# A minibinder on the helical surface of a TolC family protein

The surface covered by this 65-residue minibinder belongs to a TolC family protein from Bacteroidota. It is mostly helical, with aromatic and aliphatic patches interspersed with polar and charged side chains.

Target sequence: MVPTRGNYLVGVGMVWNLISSLRVQQQVQSQQFTSQALQDEYTLVNQRLQAQLALAESKIQNALSNYREAPVQIQAASTAYQQKNVLYTNGLATIVDITQTLYSLNRAEIDRDIANSNVWQALLLKAAATGDLGIFTSEF

Starting binder: SIEDMIFQLIIRIARKYAEQGSEEGRKLEKLAKKTFKEVKELNPPPETVIEILEELLDILEEVVQ

Here is the predicted structure of the unmutated complex.
């Protein structure tokens, strides 16, 4: 199914313009004299938070890959079911053959629903991890 | 819905940065609010909303760093 693009392109265009503006943002680096222990603790916490963000991003990409693959898998399973059904009605396949293709189609549809749920959960995870990083950076 | 929760979370975090004087935070808050309103009015396919949220979250990550 191809979505209608007209009004959605206005929203996407505004997001794109914001990205361009933010990429020009200046790097602000403020370093003060601190003990080595305090500096190491700050670095460790920042690294842990960055790792959580990277994990969330990886989960998003995996969930999106599965989600985008699902229509292809559903179409393939549907085609196999239709072909086997024709063979069965012509006496060239068994009822077991049709049942196996129907099971595969149902499995593909279930996998699509799981992938969809995983995408939303991964997006929420990234939003939460970004909020945790924001709290950390704003406190220090 | 989880979609609404994600939009509201992005808006809240961006607002916190805007209140602290971040220009990037202010711009993101305005963008996220307008985009949320447009998504609610247009009810786009889920694939489009996912792409929009992915972009907003990437921007939010840059704002908080």

All structures and binding outcomes described here come from computation, not measurement. Each mutant makes one change to the binder and is compared with the incumbent, the best design so far.

## 1. P45->I

Binder P45, in the loop before helix 3, rests against target Y8. With isoleucine, the modelled interface deteriorates sharply, and no reliable binding mode emerges. Proline's rigid ring may hold the loop in shape beside the tyrosine.

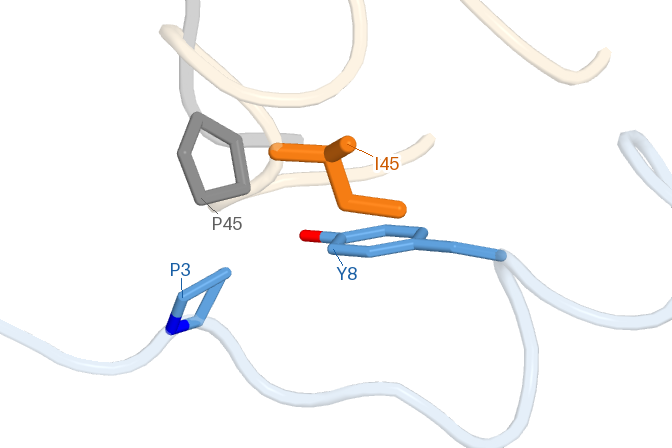
P45->I overlaid on the incumbent's pose near target P3 and Y8, with the old side chain gray, the new one orange and target residues blue. Throughout, dashed lines are the polar contacts of just the one model drawn; the text follows the consensus of the predictions, so the two can differ.

## 2. L53->E

Binder L53, in helix 3, touches target W120 and L123. Glutamate is predicted to destabilize the complex severely. The binder's placement becomes uncertain, probably because burying a charge against these nonpolar side chains is costly.

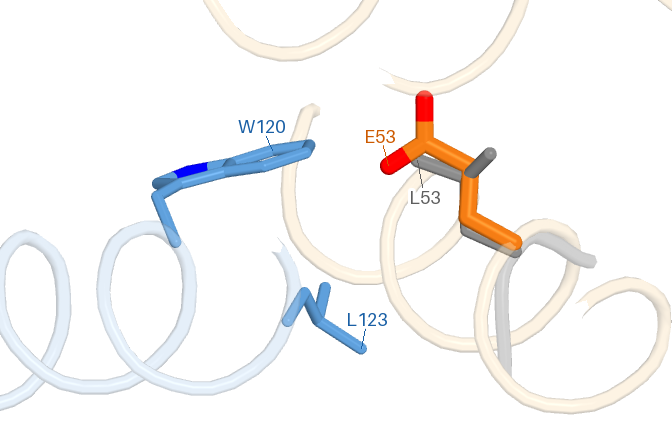
L53->E overlaid near target W120 and L123.

## 3. I52->V

Binder I52, also in helix 3, has no consistent partner on the target. The mutant performs about as well as the incumbent in silico and is not kept. Valine finds no partner either, suggesting that the missing carbon matters little.

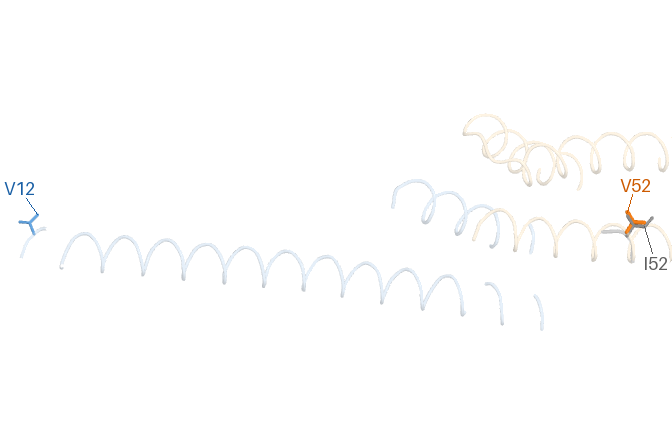
I52->V with target V12.

## 4. K34->W

On binder helix 2, K34 lies against target M14. The tryptophan mutant underperforms badly in silico and cannot be placed with confidence. A bulky, rigid indole may not fit where a flexible lysine does.

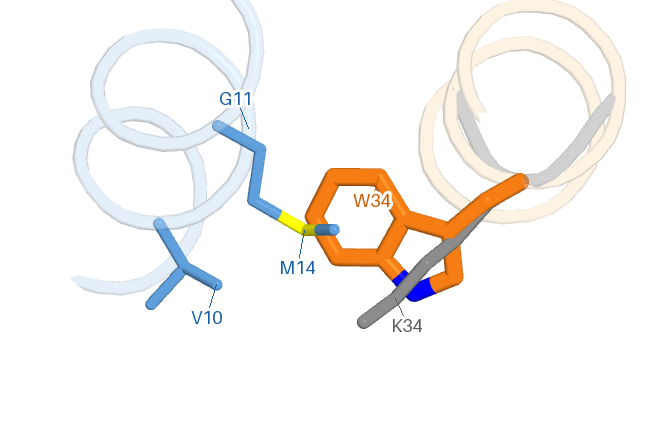
K34->W overlaid near target V10, G11 and M14.

## 5. L57->A

Binder L57 reaches from helix 3 to target L123, K126 and A127. Alanine is predicted to destabilize the complex greatly, leaving its arrangement unresolved. Shortening the side chain likely opens a gap in the nonpolar packing.

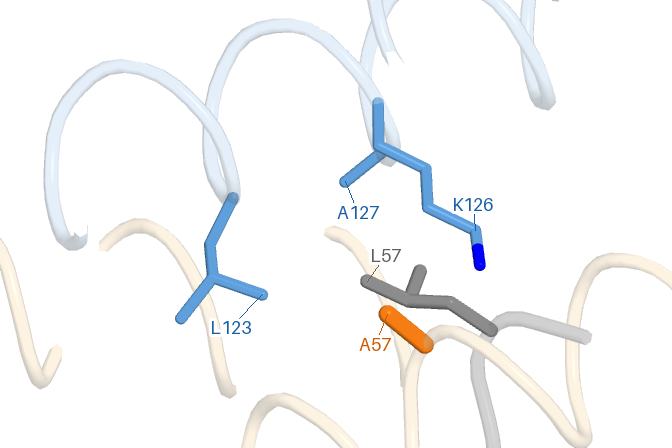
L57->A with target L123, K126 and A127.

## 6. E62->V

Near the end of helix 3, binder E62 forms a salt bridge with target R23. The modelled interface deteriorates markedly with valine, and no dependable pose remains. The lost ion pair is one possible cause, but valine is also nonpolar and a poorer helix former.

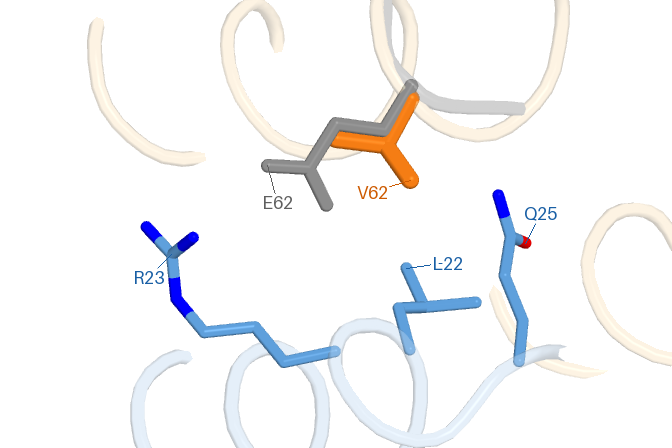
E62->V overlaid near target L22, R23 and Q25.

## 7. E47->L

Early in helix 3, binder E47 leans on target Y67 and hydrogen-bonds to it. In silico, the leucine mutant underperforms by a wide margin and has no well-defined placement. Leucine cannot supply the hydrogen bond, which may explain the loss.

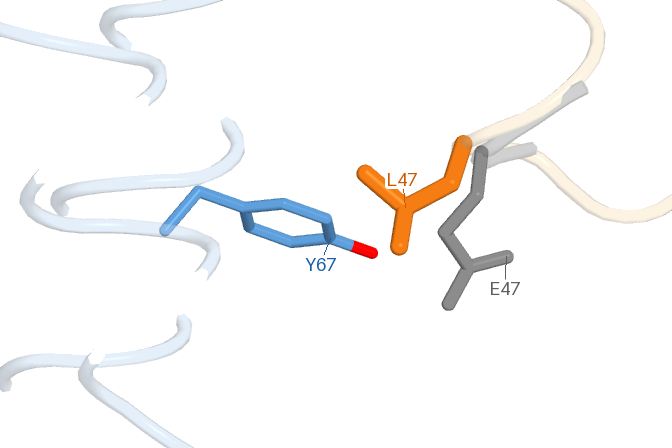
E47->L overlaid near target Y67.

## 8. L9->K

Binder L9, in helix 1, contacts target A127. Lysine is predicted to stabilize the complex, and this mutant becomes the incumbent. K9 touches target A128 as well as A127. Its methylene chain plausibly preserves nonpolar contact while the charged tip stays in water.

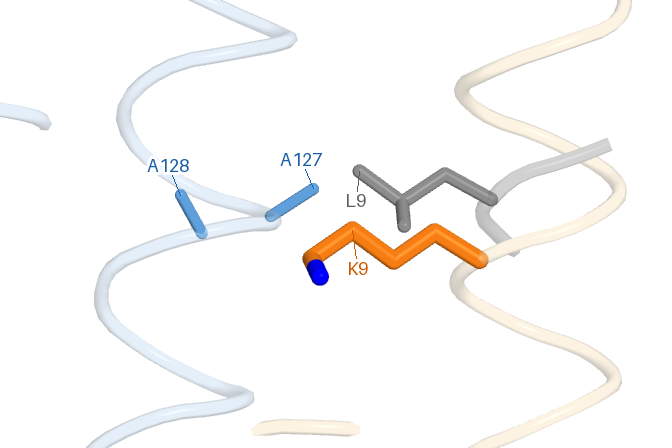
L9->K with target A127 and A128.

## 9. I6->Y

In the new incumbent, I6 of helix 1 nestles among target W120, L123 and L124. Tyrosine makes the modelled interface deteriorate severely, with no convincing bound arrangement. Its ring and hydroxyl are probably too large and polar for this spot.

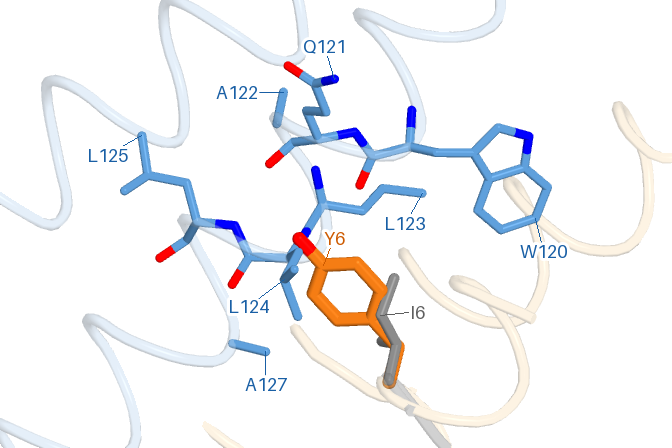
I6->Y overlaid near target W120, L123, L124 and their neighbours.

## 10. V64->L

Binder V64 ends helix 3 against target T130, L133 and G134, and its backbone hydrogen-bonds to target T137. The leucine mutant underperforms heavily in silico. Its pose is uncertain, perhaps because leucine branches farther from the backbone and fits this close approach poorly.

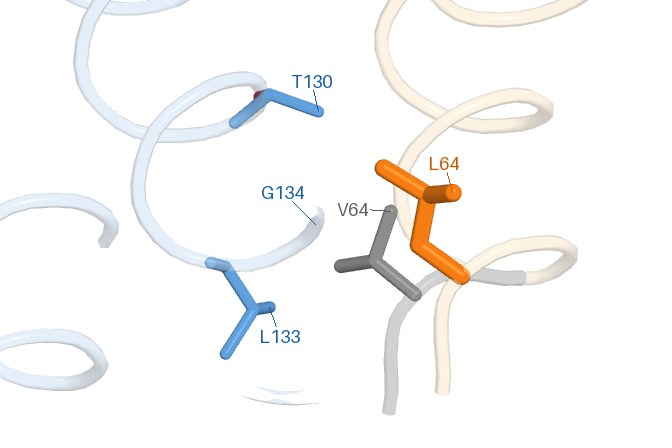
V64->L with target T130, L133 and G134.

## 11. L53->V

In the incumbent, binder L53 touches only target W120. With valine the modelled interface improves, and the change is carried forward with K9. V53 meets both target W120 and L123, although binder Y17 loses its packing against target G134, and binder I50 against target L123. A compact nonpolar residue may let helix 3 settle more comfortably.

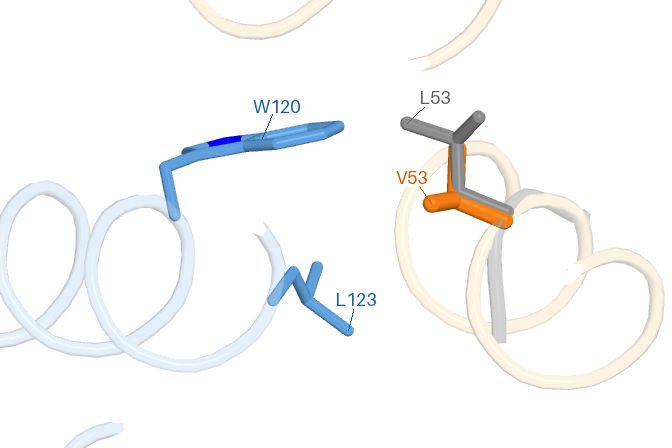
L53->V with target W120 and L123.

## 12. E51->H

Binder E51, in helix 3, only grazes target R68. Histidine is predicted to destabilize the complex. H51 makes no lasting contact, while binder Y17 regains its packing against target G134. These contacts do not explain the decline, though a weak attraction to the arginine may be lost.

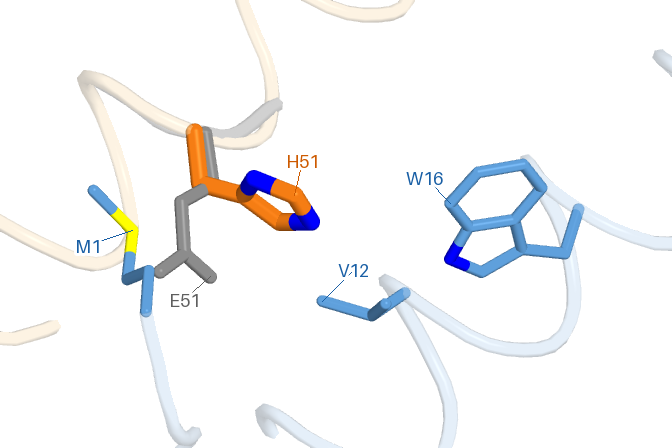
E51->H with target M1, V12 and W16, the old binder overlaid on the new pose.

## 13. V53->F

Binder V53 sits against target W120 and L123. The phenylalanine mutant greatly underperforms the incumbent in silico. Yet F53 keeps both partners, and binder Y17 and I50 recover their packing against target G134 and L123, respectively. The contacts alone give no explanation, but the larger ring may strain the fit.

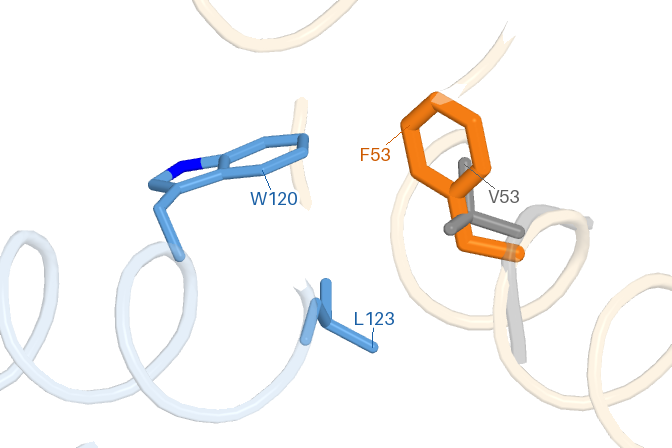
V53->F with target W120 and L123, the old binder overlaid on the new pose.

## 14. P46->N

At the start of helix 3, binder P46 just brushes target Y67. The modelled interface improves with asparagine, which joins K9 and V53 in the incumbent. N46 hydrogen-bonds to target Y67, N116 and W120, while binder I13 gains packing against target G131, and binder Y17 against target G134. The amide probably helps by satisfying polar groups that proline cannot.

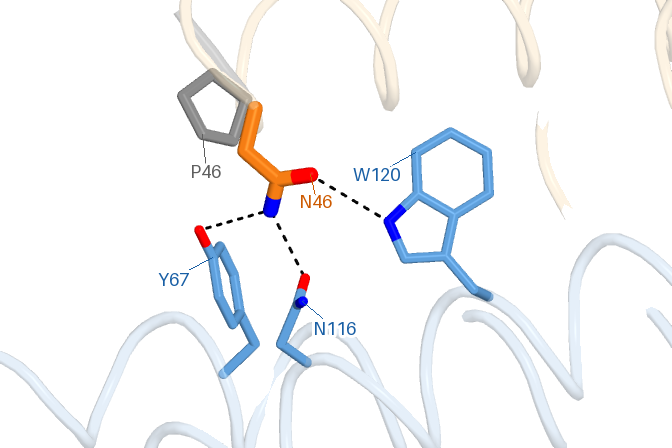
P46->N with target Y67, N116 and W120, the old binder overlaid on the new pose.

## 15. L31->Q

Binder L31, in helix 2, touches target L18. Glutamine leaves predicted stability essentially unchanged, so the incumbent stays. Q31 lies against target G11 instead, suggesting that the leucine pairing is replaceable.

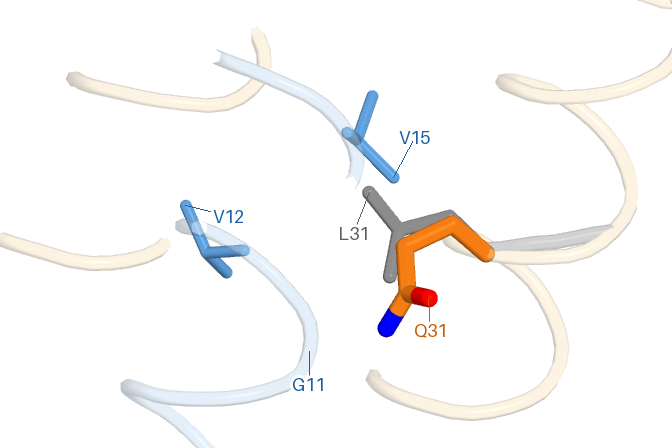
L31->Q with target G11, V12 and V15, the old binder overlaid on the new pose.

## 16. E62->R

Binder E62 still pairs with target R23. After charge reversal the modelled interface holds roughly steady, and the change is not adopted. R62 has no persistent target contact, so the salt bridge appears dispensable in this incumbent. The earlier valine result may therefore reflect helix preference or polarity more than the lost pair.

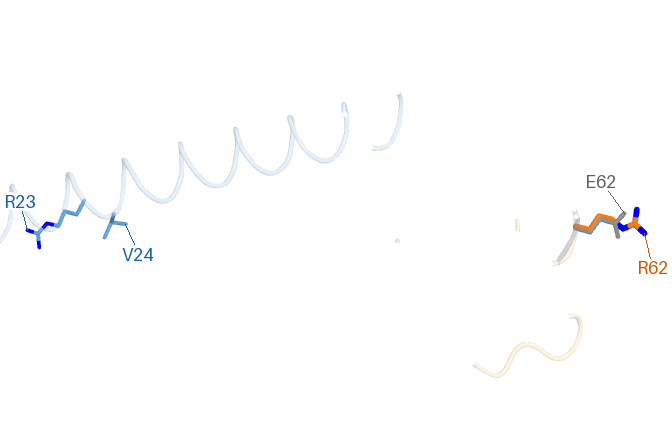
E62->R with target R23 and V24.

## 17. V64->I

Binder V64 touches target T130, L133 and G134, with a backbone hydrogen bond to target T137. The isoleucine mutant about matches the incumbent in silico and does not replace it. I64 retains the packing, but hydrogen bonds from binder positions 64 and 17 to target T137 disappear, as does that from binder K16 to target S138.

New packing of binder I6, I13 and Y17 against target A127, I135 and S138, respectively, may compensate. Isoleucine shares valine's beta branching, which could be why it is tolerated where leucine is not.

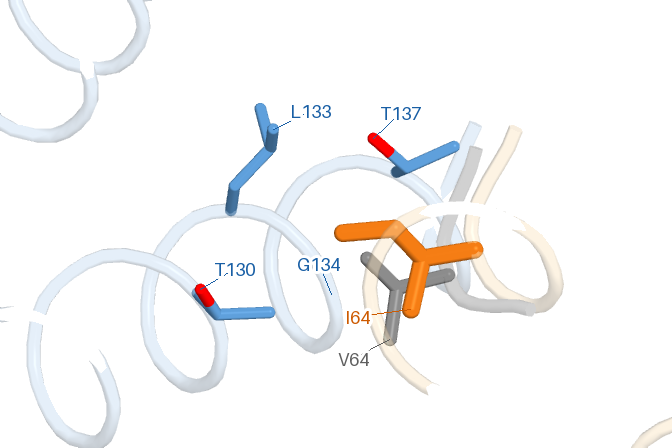
V64->I with target T130, L133, G134 and T137.

## 18. E61->R

Binder E61, in helix 3, touches the target's L53 and forms a salt bridge with target K126. Arginine is predicted to make little difference and is not retained. R61 keeps the leucine contact and pairs with target E57, so one ion pair plausibly substitutes for another. Among other shifts, binder E47 gains a salt bridge to target R68 and loses its packing against target Y67.

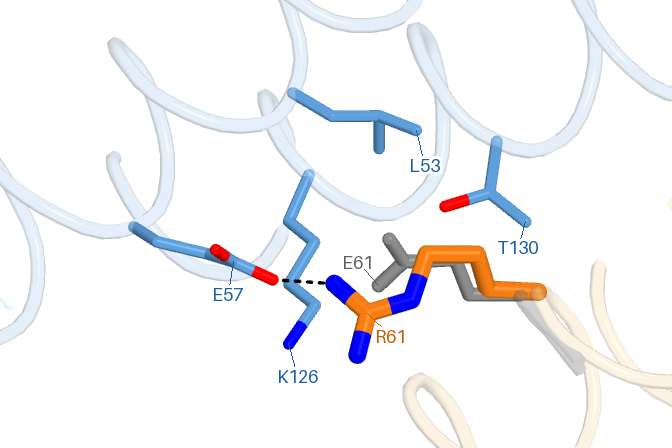
E61->R with target L53, E57, K126 and T130.

## What this target wants from a binder

The best design combines L9->K, L53->V and P46->N. It far outperforms the starting binder in silico, and its interface is modelled with confidence.

Final binder: SIEDMIFQKIIRIARKYAEQGSEEGRKLEKLAKKTFKEVKELNPPNETVIEIVEELLDILEEVVQ

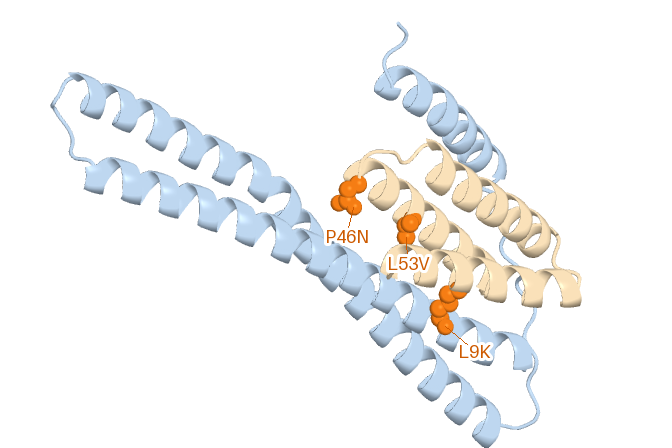
The final complex, with the target pale blue, the binder pale orange and the changed side chains K9, N46 and V53 as orange spheres.

The predictions favor closely fitted aliphatic side chains over target W120, L123, L124 and A127, supplied here by binder I6, V53 and L57. Size appears to matter in both directions: valine does best of the residues tried at binder position 53, whereas alanine seems too small at 57. Nearby, lysine is preferred to leucine at binder position 9.

Around this core, the models favor hydrogen-bonding side chains at binder positions 46 and 47 facing target Y67, proline at binder position 45 beside target Y8, and a beta-branched residue at binder position 64. The binder tolerates glutamine at 31, valine at 52 and arginine at 61 or 62 without predicted gain.

The predictions argue against tyrosine at binder position 6, tryptophan at 34, histidine at 51, glutamate or phenylalanine at 53, and the nonpolar replacements tried at 47 and 62.